# Fitting a helical minibinder to an arginine-lined surface

How does a small protein hold on to a surface that is part hydrocarbon and part charge? Our site offers alanines and valines, whose short side chains leave a shallow nonpolar patch, and around them stand long, flexible arginines. A binder has to cover the patch while accommodating the charges.

The target is a methylated-DNA-[protein]-cysteine S-methyltransferase DNA binding domain-containing protein from Beutenbergiaceae. The structures and binding effects we discuss are all model predictions, and experiments might tell a different story.

Target sequence: MSNPRPRGPAVAEAVAAFIECTLDLAAEIPPGRVSTYGRIALEARVRCGRGSARGVGRVMATRGDEIPWWRVVTASGAPAERVGDRALALLREEGTPLVGGRVDLTAALHTFDLGTVVPDDGAADDTADDDIDERERTHA

Our starting point is a 67-residue minibinder that meets the site with two helices: SLSEEELFDVLFDEFADKLLNRMKKAKAKAEKKIAKSGGEADVREIKKDLRKEYKKIFNEIAEEFAN

Computed backbone of the complex, before any changes:
Amino acid sequence: MSNPRPRGPAVAEAVAAFIECTLDLAAEIPPGRVSTYGRIALEARVRCGRGSARGVGRVMATRGDEIPWWRVVTASGAPAERVGDRALALLREEGTPLVGGRVDLTAALHTFDLGTVVPDDGAADDTADDDIDERERTHA
Amino acid sequence: SLSEEELFDVLFDEFADKLLNRMKKAKAKAEKKIAKSGGEADVREIKKDLRKEYKKIFNEIAEEFAN
């Protein structure tokens, strides 16, 4: 039996699932650990069928205040530029390994349940700076 | 022509773009209210109203895509 091509309701459900999955994944990161936009995107793709680093960045820019947003960084270990000083202060308070104003990803990267198989060099999709629009400051 | 998967991806991106842009605007209005508020109870109520607004926005866009 063939299904009809996905349309409005299926698309809406997929978007909602991706947003909630992204927020859930960010909420799972414990103090002292971090993840990246690309690794969250990969895990969202595993859990809910879709994920991109651009999409994760957009969710974070809009709803990051609902989760520990400072624990999500770029592939270089840098927090999002807009909130970088505030993010580093929160990371330092939690004891997150830092090197020269960046997270030491080798030491701090969180592994999600059923962990990603992506090598630690997933940088191509981890930079969300181009996809983060003119942004409101999020409070910590 | 686009494959079924490619068409779904295009529609997914269009929906997500519309939704997150409108949610961003609603959040900015809520943040202005929070800046004028007098306490934690007011902030909690403003955030609750924002979550209701997010759901309203989602339903409006979902209706637009239901064709």
């Amino acid at each position: 039996m063939s299904n009809p091509r996905p349309r409005g309701p299926a698309v809406a459900e997929a978007v909602a699932a991706f947003i909630e999955c992204t927020l859930d994944l960010a909420a799972e990161i414990p103090p002292g650990r971090v993840s990246t936009y690309g690794r969250i995107a990969l895990e969202a793709r595993v859990r809910c069928g879709r994920g991109s680093a651009r999409g994760v960045g957009r969710v974070m820019a809009t709803r990051g205040d609902e989760i520990p947003w400072w624990r999500v960084v770029t592939a270089s270990g840098a927090p999002a530029e807009r909130v970088g000083d505030r993010a580093l202060a929160l990371l330092r308070e939690e004891g997150t390994p830092l090197v020269g104003g960046r997270v030491d990803l080798t030491a701090a990267l969180h592994t999600f349940d059923l962990g990603t198989v992506v090598p630690d060099d997933g940088a191509a999709d981890d930079t969300a700076d181009d996809d983060i629009d003119e942004r409101e400051r999020t409070h910590a | 022509s686009l494959s079924e998967e490619e068409l779904f991806d295009v529609l997914f991106d269009e929906f997500a773009d519309k939704l997150l842009n409108r949610m961003k605007k609603a959040k900015a209005k809520a943040e202005k209210k929070i800046a004028k508020s007098g306490g934690e109870a007011d902030v909690r109520e403003i955030k609750k109203d924002l979550r209701k607004e997010y759901k309203k926005i989602f339903n409006e866009i979902a209706e637009e895509f239901a064709n």

Each design is built from the current lead, meaning the best so far, and compared with it. Changes are always in the binder, and the partners they touch belong to the target.

## The first helix and the nonpolar patch

We begin with F8H+A16Y+F58L. In the binder, Phe8 lies against target Ala10, Val11, Ala14 and Arg50, Ala16 touches target Val15, and Phe58 covers target Ala12 and Ala16. The result is a large predicted loss, with no reliable binding arrangement. Two phenyl rings are replaced while a small side chain becomes bulky, so lost packing and crowding are both plausible.

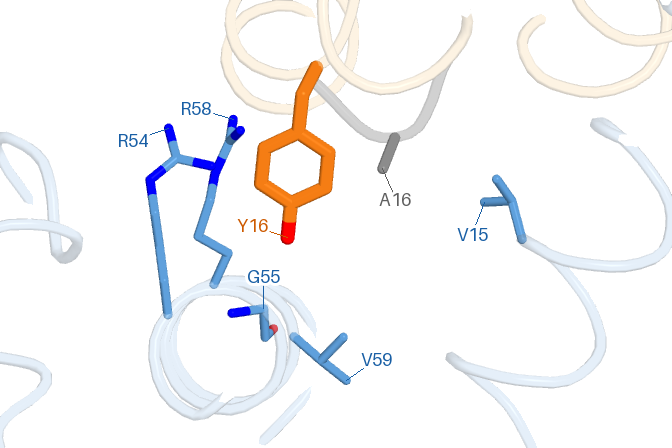
A16Y overlaid on the lead's pose near target Val15, Arg58 and Val59, with the old side chain gray, the new one orange and target residues blue. Each close-up shows one of several predicted models, with close polar atoms joined by dashes; the text follows the consensus of the predictions, so the two can differ.

Next is L19Q+N21H. Leu19 only grazes target Val15 and Ile19, while Asn21 hydrogen-bonds to target Arg58. Predicted binding suffers a large loss, and the model cannot place the binder with confidence. Glutamine may be too polar for that edge, or histidine may fail to reproduce the hydrogen bond.

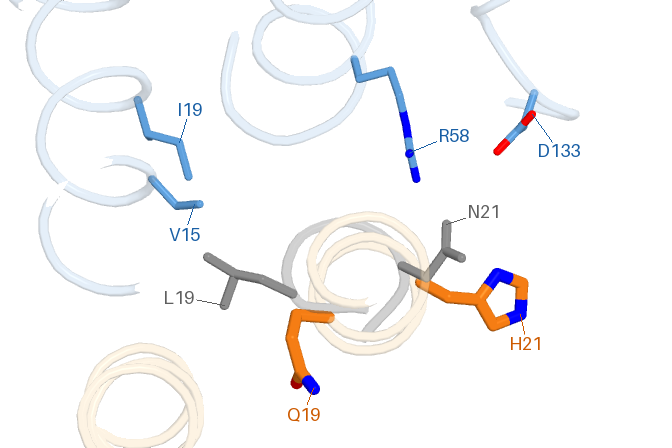
L19Q+N21H overlaid on the lead's pose beside target Val15, Ile19 and Arg58.

E4R+F8Y pairs a charge reversal at Glu4, which brushes target Arg5, with a hydroxyl on the ring covering the alanine-rich patch. This brings a large predicted loss. Arg4 finds no lasting partner, and Tyr8 touches target Pro6, Val11 and Arg50 but leaves both alanines. The hydroxyl may displace the ring, though added positive charge near target arginines could also hurt.

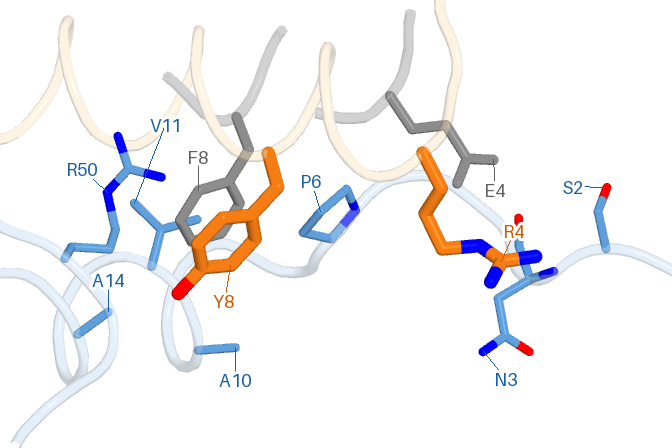
E4R+F8Y with target Pro6, Ala10, Val11, Ala14 and Arg50.

Now consider F12Y+K24E. Phe12 rests against target Ala14, Val15, Phe18 and Arg50, and Lys24 has only glancing contact with target Thr62 and Glu134. We get a large predicted gain, and this design becomes the current lead.

Glu24 forms a salt bridge with target Arg58 and lies against Thr62, while Tyr12 keeps the old contacts except Phe18. The pose shifts, costing binder Asp17 its bridge to target Arg54 and binder Leu20 its contact with target Val59. Replacing a positive charge with a negative one near an arginine is an attractive explanation, but the two changes arrive together.

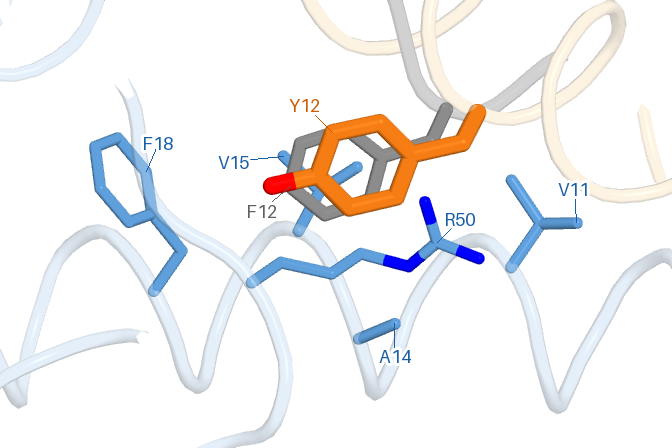
F12Y among target Val11, Ala14, Val15, Phe18 and Arg50.

F8M+E31Q replaces the ring over target Ala10, Val11 and Ala14 with a flexible chain, and neutralizes Glu31, which skims target Arg82 and His139. The predicted loss is large. Met8 reaches only target Arg7 and Val11, and Gln31 has no steady contact. Binder Lys27 gains a hydrogen bond to the backbone of target Thr62, apparently too little to make up for the uncovered alanines.

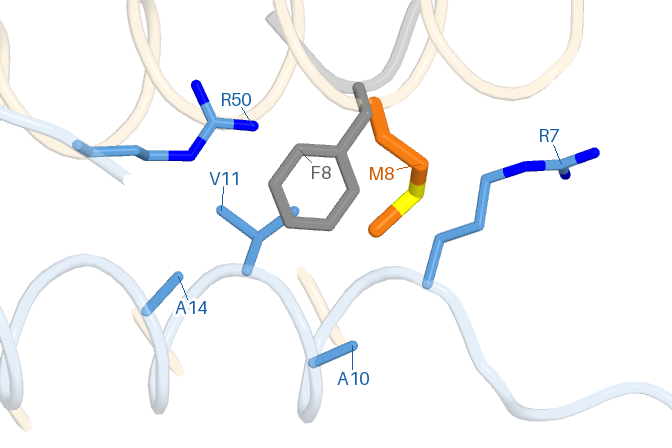
F8M near target Arg7, Ala10, Val11, Ala14 and Arg50.

In L20M+F58W, we alter Leu20, which leans on target Arg58, and Phe58, which sits over target Ala12 and Ala16. Predicted binding is essentially unchanged, so the current lead stays. Met20 adds target Ile19 and Trp58 adds target Val15, while binder Arg51 loses touch with target Glu66. Both positions seem to have room, but more contact does not automatically help.

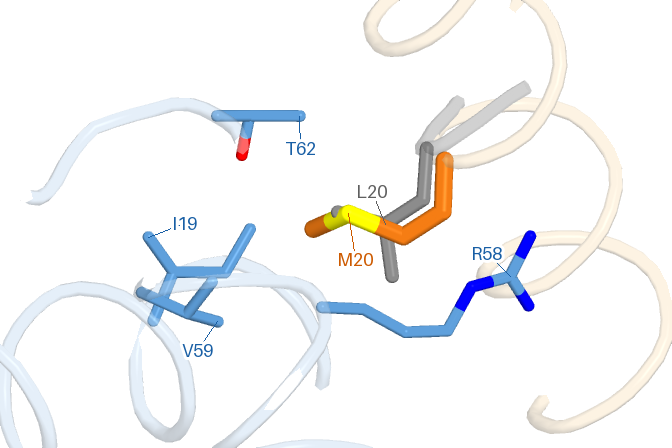
L20M with target Ile19, Arg58, Val59 and Thr62.

L11F+M23I+E31R spans the first helix. Leu11 touches target Arg5 and Arg7, Met23 lies along target Thr62 and Arg63, and Glu31 is at the fringe near target Arg82. A large predicted loss follows, and no dependable pose emerges. Isoleucine branches close to the backbone and may lack methionine's reach, but the new ring and the reversed charge are suspects too.

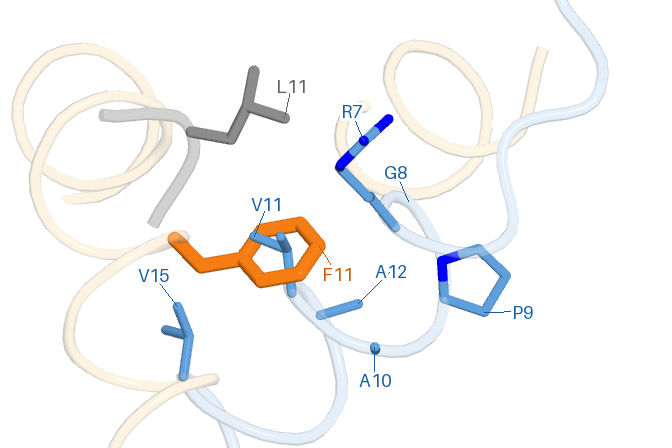
L11F overlaid on the lead's pose near target Arg7, Gly8, Ala10 and Val11.

With Y12F+K27M, we remove the hydroxyl from the ring against target Ala14, Val15 and Arg50, and replace Lys27, now hydrogen-bonded to the backbone of target Ala61. The prediction holds about level, and the current lead remains. Phe12 recovers target Phe18, binder Leu20 regains target Val59, and Met27 merely brushes target Ala61 and Thr62. Since Glu24 is still present, this suggests that it matters more to the earlier gain than the hydroxyl does, although K27M complicates the comparison.

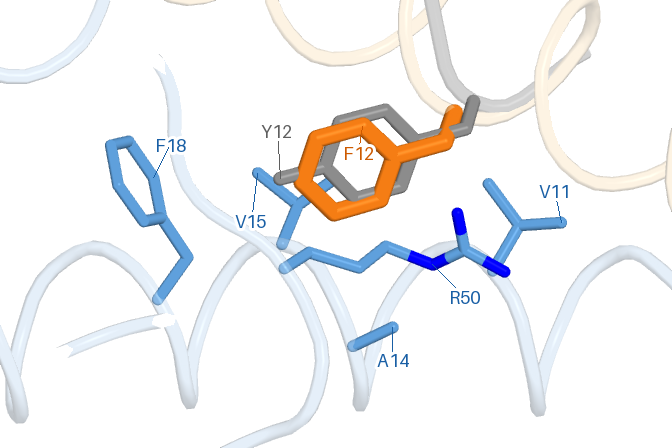
Y12F beside target Ala14, Val15, Phe18 and Arg50.

## Rings and acids along the first helix

F8I+D9Y+E31F changes the ring on the alanine patch, Asp9 with its salt bridge to target Arg50, and the peripheral Glu31. The model predicts a large loss and settles on no trustworthy complex. Isoleucine is nonpolar but lacks a broad flat face, and removing two acids may weaken attraction to this basic site. We cannot separate those effects.

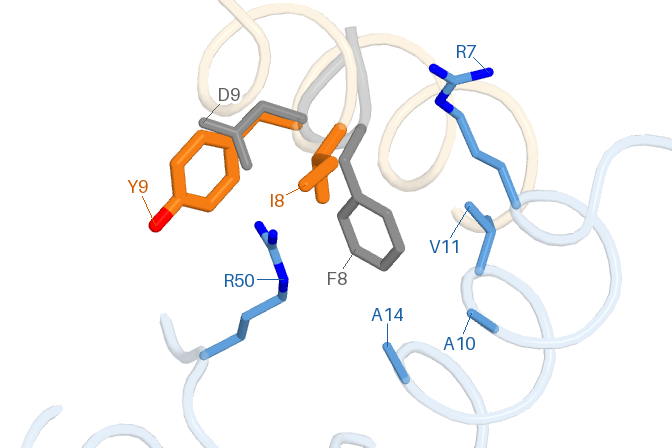
F8I+D9Y overlaid on the lead's pose with target Ala10, Val11, Ala14 and Arg50.

Then comes Y12E+E24A+E31L. Tyr12 covers target Ala14 and Val15 beside Arg50, Glu24 pairs with target Arg58, and Glu31 makes only fleeting contacts. Here too the predicted loss is large, with the binder's placement uncertain. Putting a carboxylate on nonpolar surface is probably costly even with an arginine nearby, and alanine cannot maintain the salt bridge.

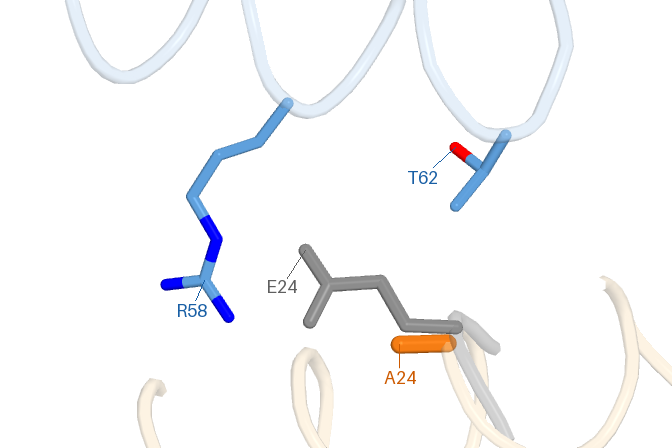
E24A overlaid on the lead's pose near target Arg58 and Thr62.

L11F+K47S involves both helices: Leu11 lies against target Arg5 and Arg7, and Lys47 forms a salt bridge with target Asp65. The outcome is a predicted loss. Phe11 retains only Arg7, Ser47 makes no lasting contact, and binder Glu4 loses its bridge to target Arg7. The two missing charge pairs offer a likely reason.

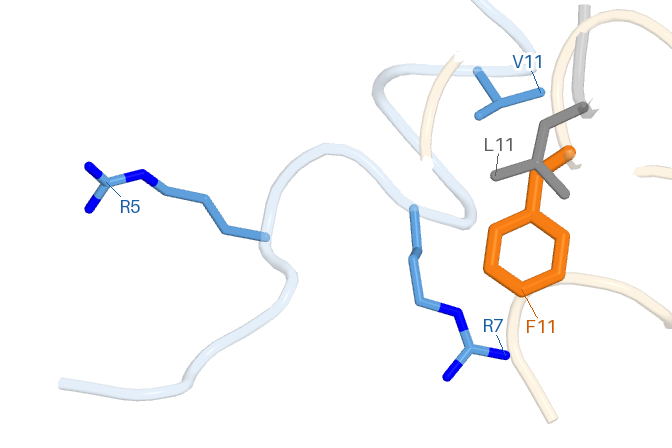
L11F with target Arg5, Arg7 and Val11.

E4D+L19K shortens the acid paired with target Arg7 and puts a charge in place of the leucine grazing target Val15 and Ile19. This design shows a large predicted loss and no credible pose. Aspartate may fall short of the arginine. Both polar replacements of Leu19 also accompany large losses, hinting that it matters more than its light contacts suggest, perhaps by supporting the binder's fold.

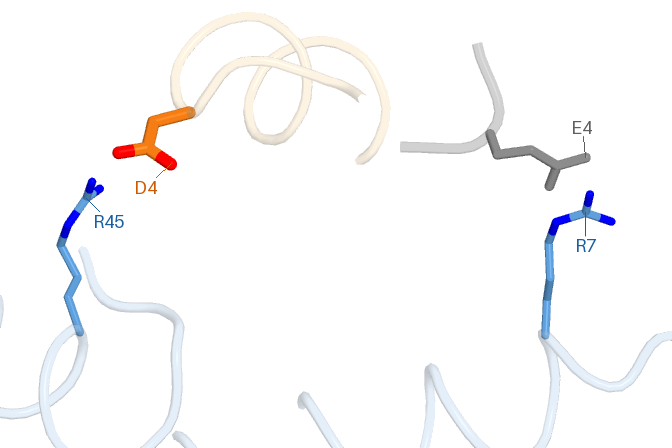
E4D overlaid on the lead's pose with target Arg7 and Arg45.

In F8M+A62I, methionine again replaces the ring on the alanine patch, now alongside a change at Ala62, which just reaches target Ala12. We see a predicted loss. Ile62 settles against Ala12, but Met8 again touches only target Arg7 and Val11. The same retreat with a different companion change strengthens the inference that this patch prefers phenylalanine.

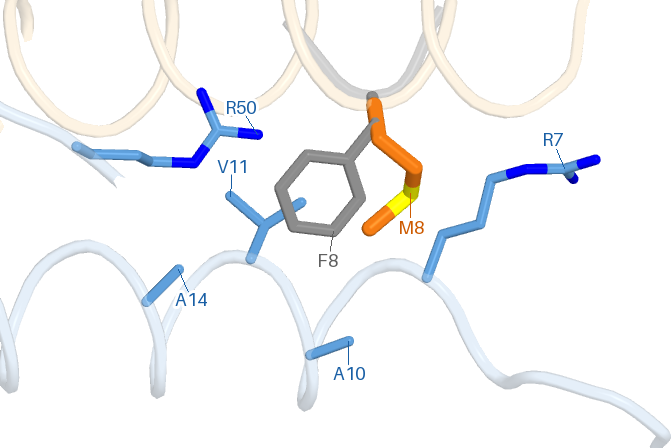
F8M shown with target Arg7, Ala10, Val11, Ala14 and Arg50.

L7G+F8L+R51S trims three side chains: Leu7 against target Arg7, Phe8 on its patch, and Arg51 against target Glu66. Together they give a predicted loss. Gly7 and Ser51 have no steady partners, and Leu8 only skims target Val11 and Arg50. Binder Glu4 loses its salt bridge, though Lys27 picks up the backbone of target Thr62. Thinner packing probably contributes, and glycine may loosen the helix.

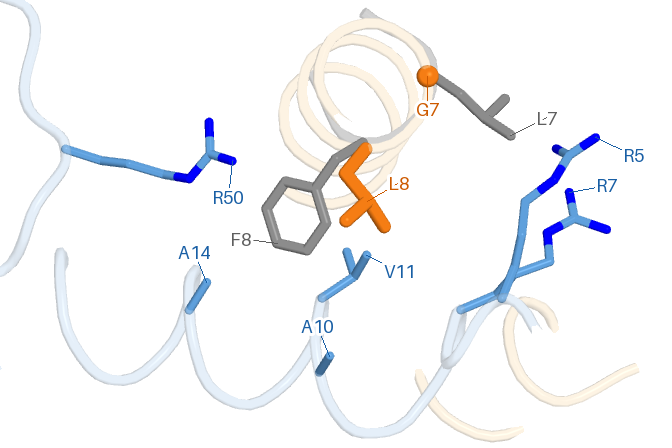
L7G+F8L near target Arg7, Ala10, Val11, Ala14 and Arg50.

## The second helix and the edges of the site

R51E+F58L reverses the charge beside target Glu66 and shrinks the ring over target Ala12 and Ala16. The prediction is a large loss. Glu51 gains a salt bridge with target Arg63 but also sits close to the like-charged Glu66, while Leu58 hardly reaches Ala16. Repulsion and lost coverage could each outweigh the new bridge.

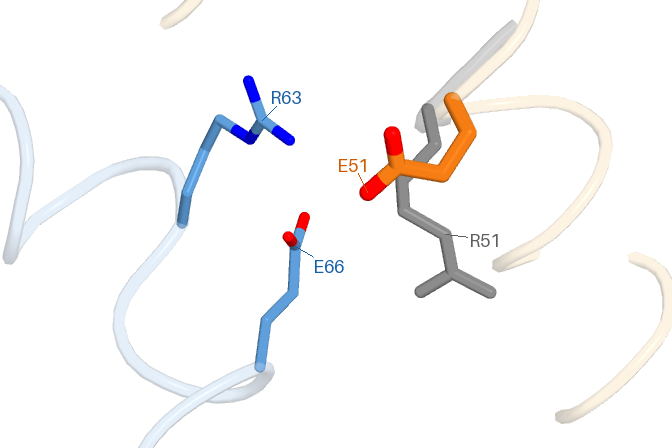
R51E with target Arg63 and Glu66.

Now take I34A+Y54F. Ile34 has no regular contact with the target, whereas Tyr54 lies against target Thr62 and Arg63 and hydrogen-bonds to the Thr62 backbone. A large predicted loss results, leaving the pose unresolved. Phenylalanine lacks the hydroxyl for that bond, although alanine at 34 might also disturb the binder's own packing.

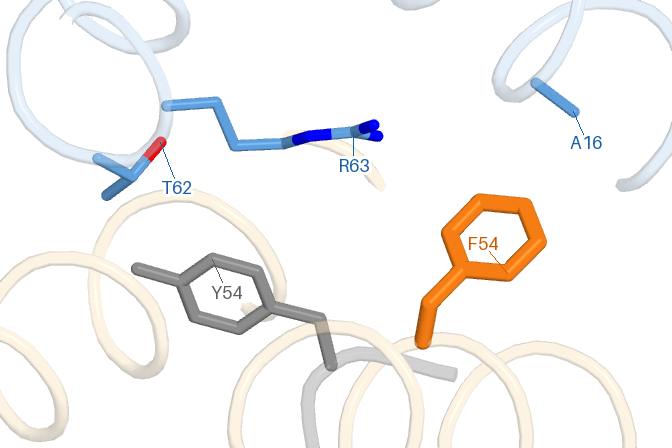
Y54F overlaid on the lead's pose near target Ala16, Thr62 and Arg63.

E4D+Y54Q shortens the partner of target Arg7 and exchanges the tyrosine at target Thr62 and Arg63 for a polar chain. Predicted binding takes a large loss. Gln54 preserves the backbone hydrogen bond but not the packing, and Asp4 drifts toward target Ser2, Asn3 and Pro4. As the pose shifts, binder Asp17 regains target Arg54, but binder Lys47 and Arg51 lose target Asp65 and Glu66. Taken with the previous design, this suggests that position 54 needs both ring and hydroxyl, though neither change is tested alone.

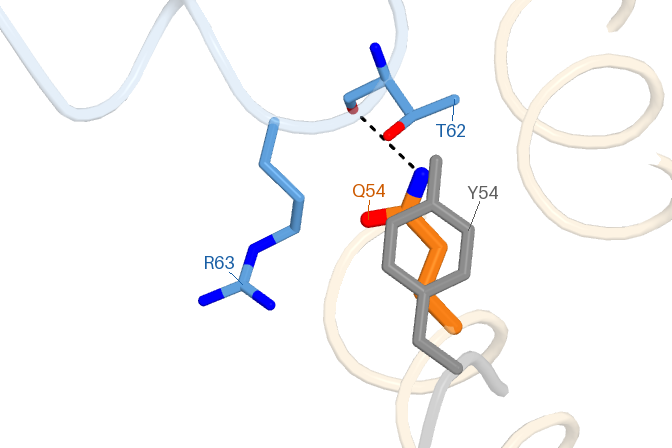
Y54Q beside target Thr62 and Arg63.

L7K+D9S+L20F changes three residues that face target arginines: Leu7 against Arg7, Asp9 bridged to Arg50, and Leu20 against Arg58. The result is a predicted gain, making this the current lead.

Phe20 spreads across target Ile19, Arg58 and Val59, and Ser9 keeps a hydrogen bond to Arg50. Lys7 still lies along Arg7 despite their like charges. The ring's wider coverage is a plausible source of the gain, since methionine here reaches Ile19 but not Val59 and brings no evident benefit. Still, the credit belongs to the three changes together.

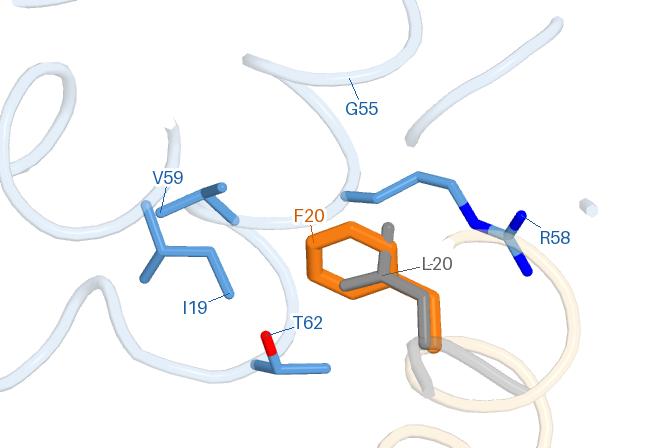
L20F among target Ile19, Gly55, Arg58, Val59 and Thr62.

## The interface as a whole

That design is the best overall. It carries F12Y+K24E and L7K+D9S+L20F, and shows a large predicted gain over the start, with a confidently modelled interface.

Final sequence: SLSEEEKFSVLYDEFADKLFNRMEKAKAKAEKKIAKSGGEADVREIKKDLRKEYKKIFNEIAEEFAN

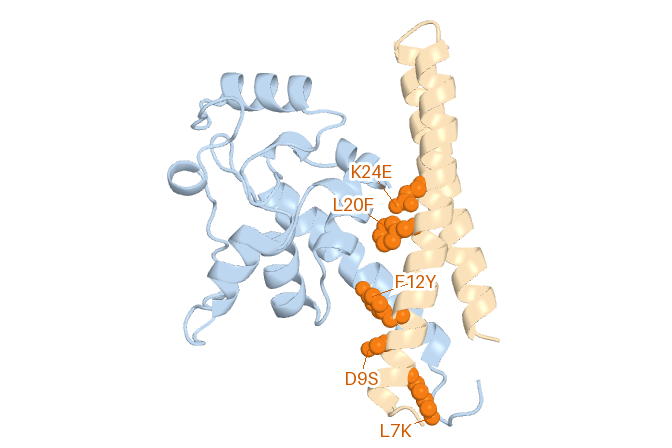
The final complex, with the target pale blue, the binder pale orange and side chains that differ from the start as orange spheres.

So what does this target want? The predictions favor broad aromatic side chains over its shallow nonpolar surface. Binder position 8 does best with phenylalanine on target Ala10, Val11 and Ala14, as every design replacing it fares worse. Position 12 accepts phenylalanine or tyrosine, and position 58 phenylalanine or tryptophan. Phe20 suits the surface at target Ile19, Arg58 and Val59, while Phe15, never varied, covers target Val11, Ala12 and Val15. At position 54, tyrosine supplies both packing and a backbone hydrogen bond.

Around that core, the predictions favor charges with the right sign and reach: binder Glu24 and Asp17 toward target Arg58, binder Glu4 toward target Arg7, and binder Lys47 toward target Asp65. Serine can serve at position 9. They disfavor designs that trade the central rings for aliphatic or charged side chains, make Leu19 polar, shorten Glu4, or put an acid beside target Glu66. Because these changes all come in combinations, the patterns that recur across designs are the firmest guide.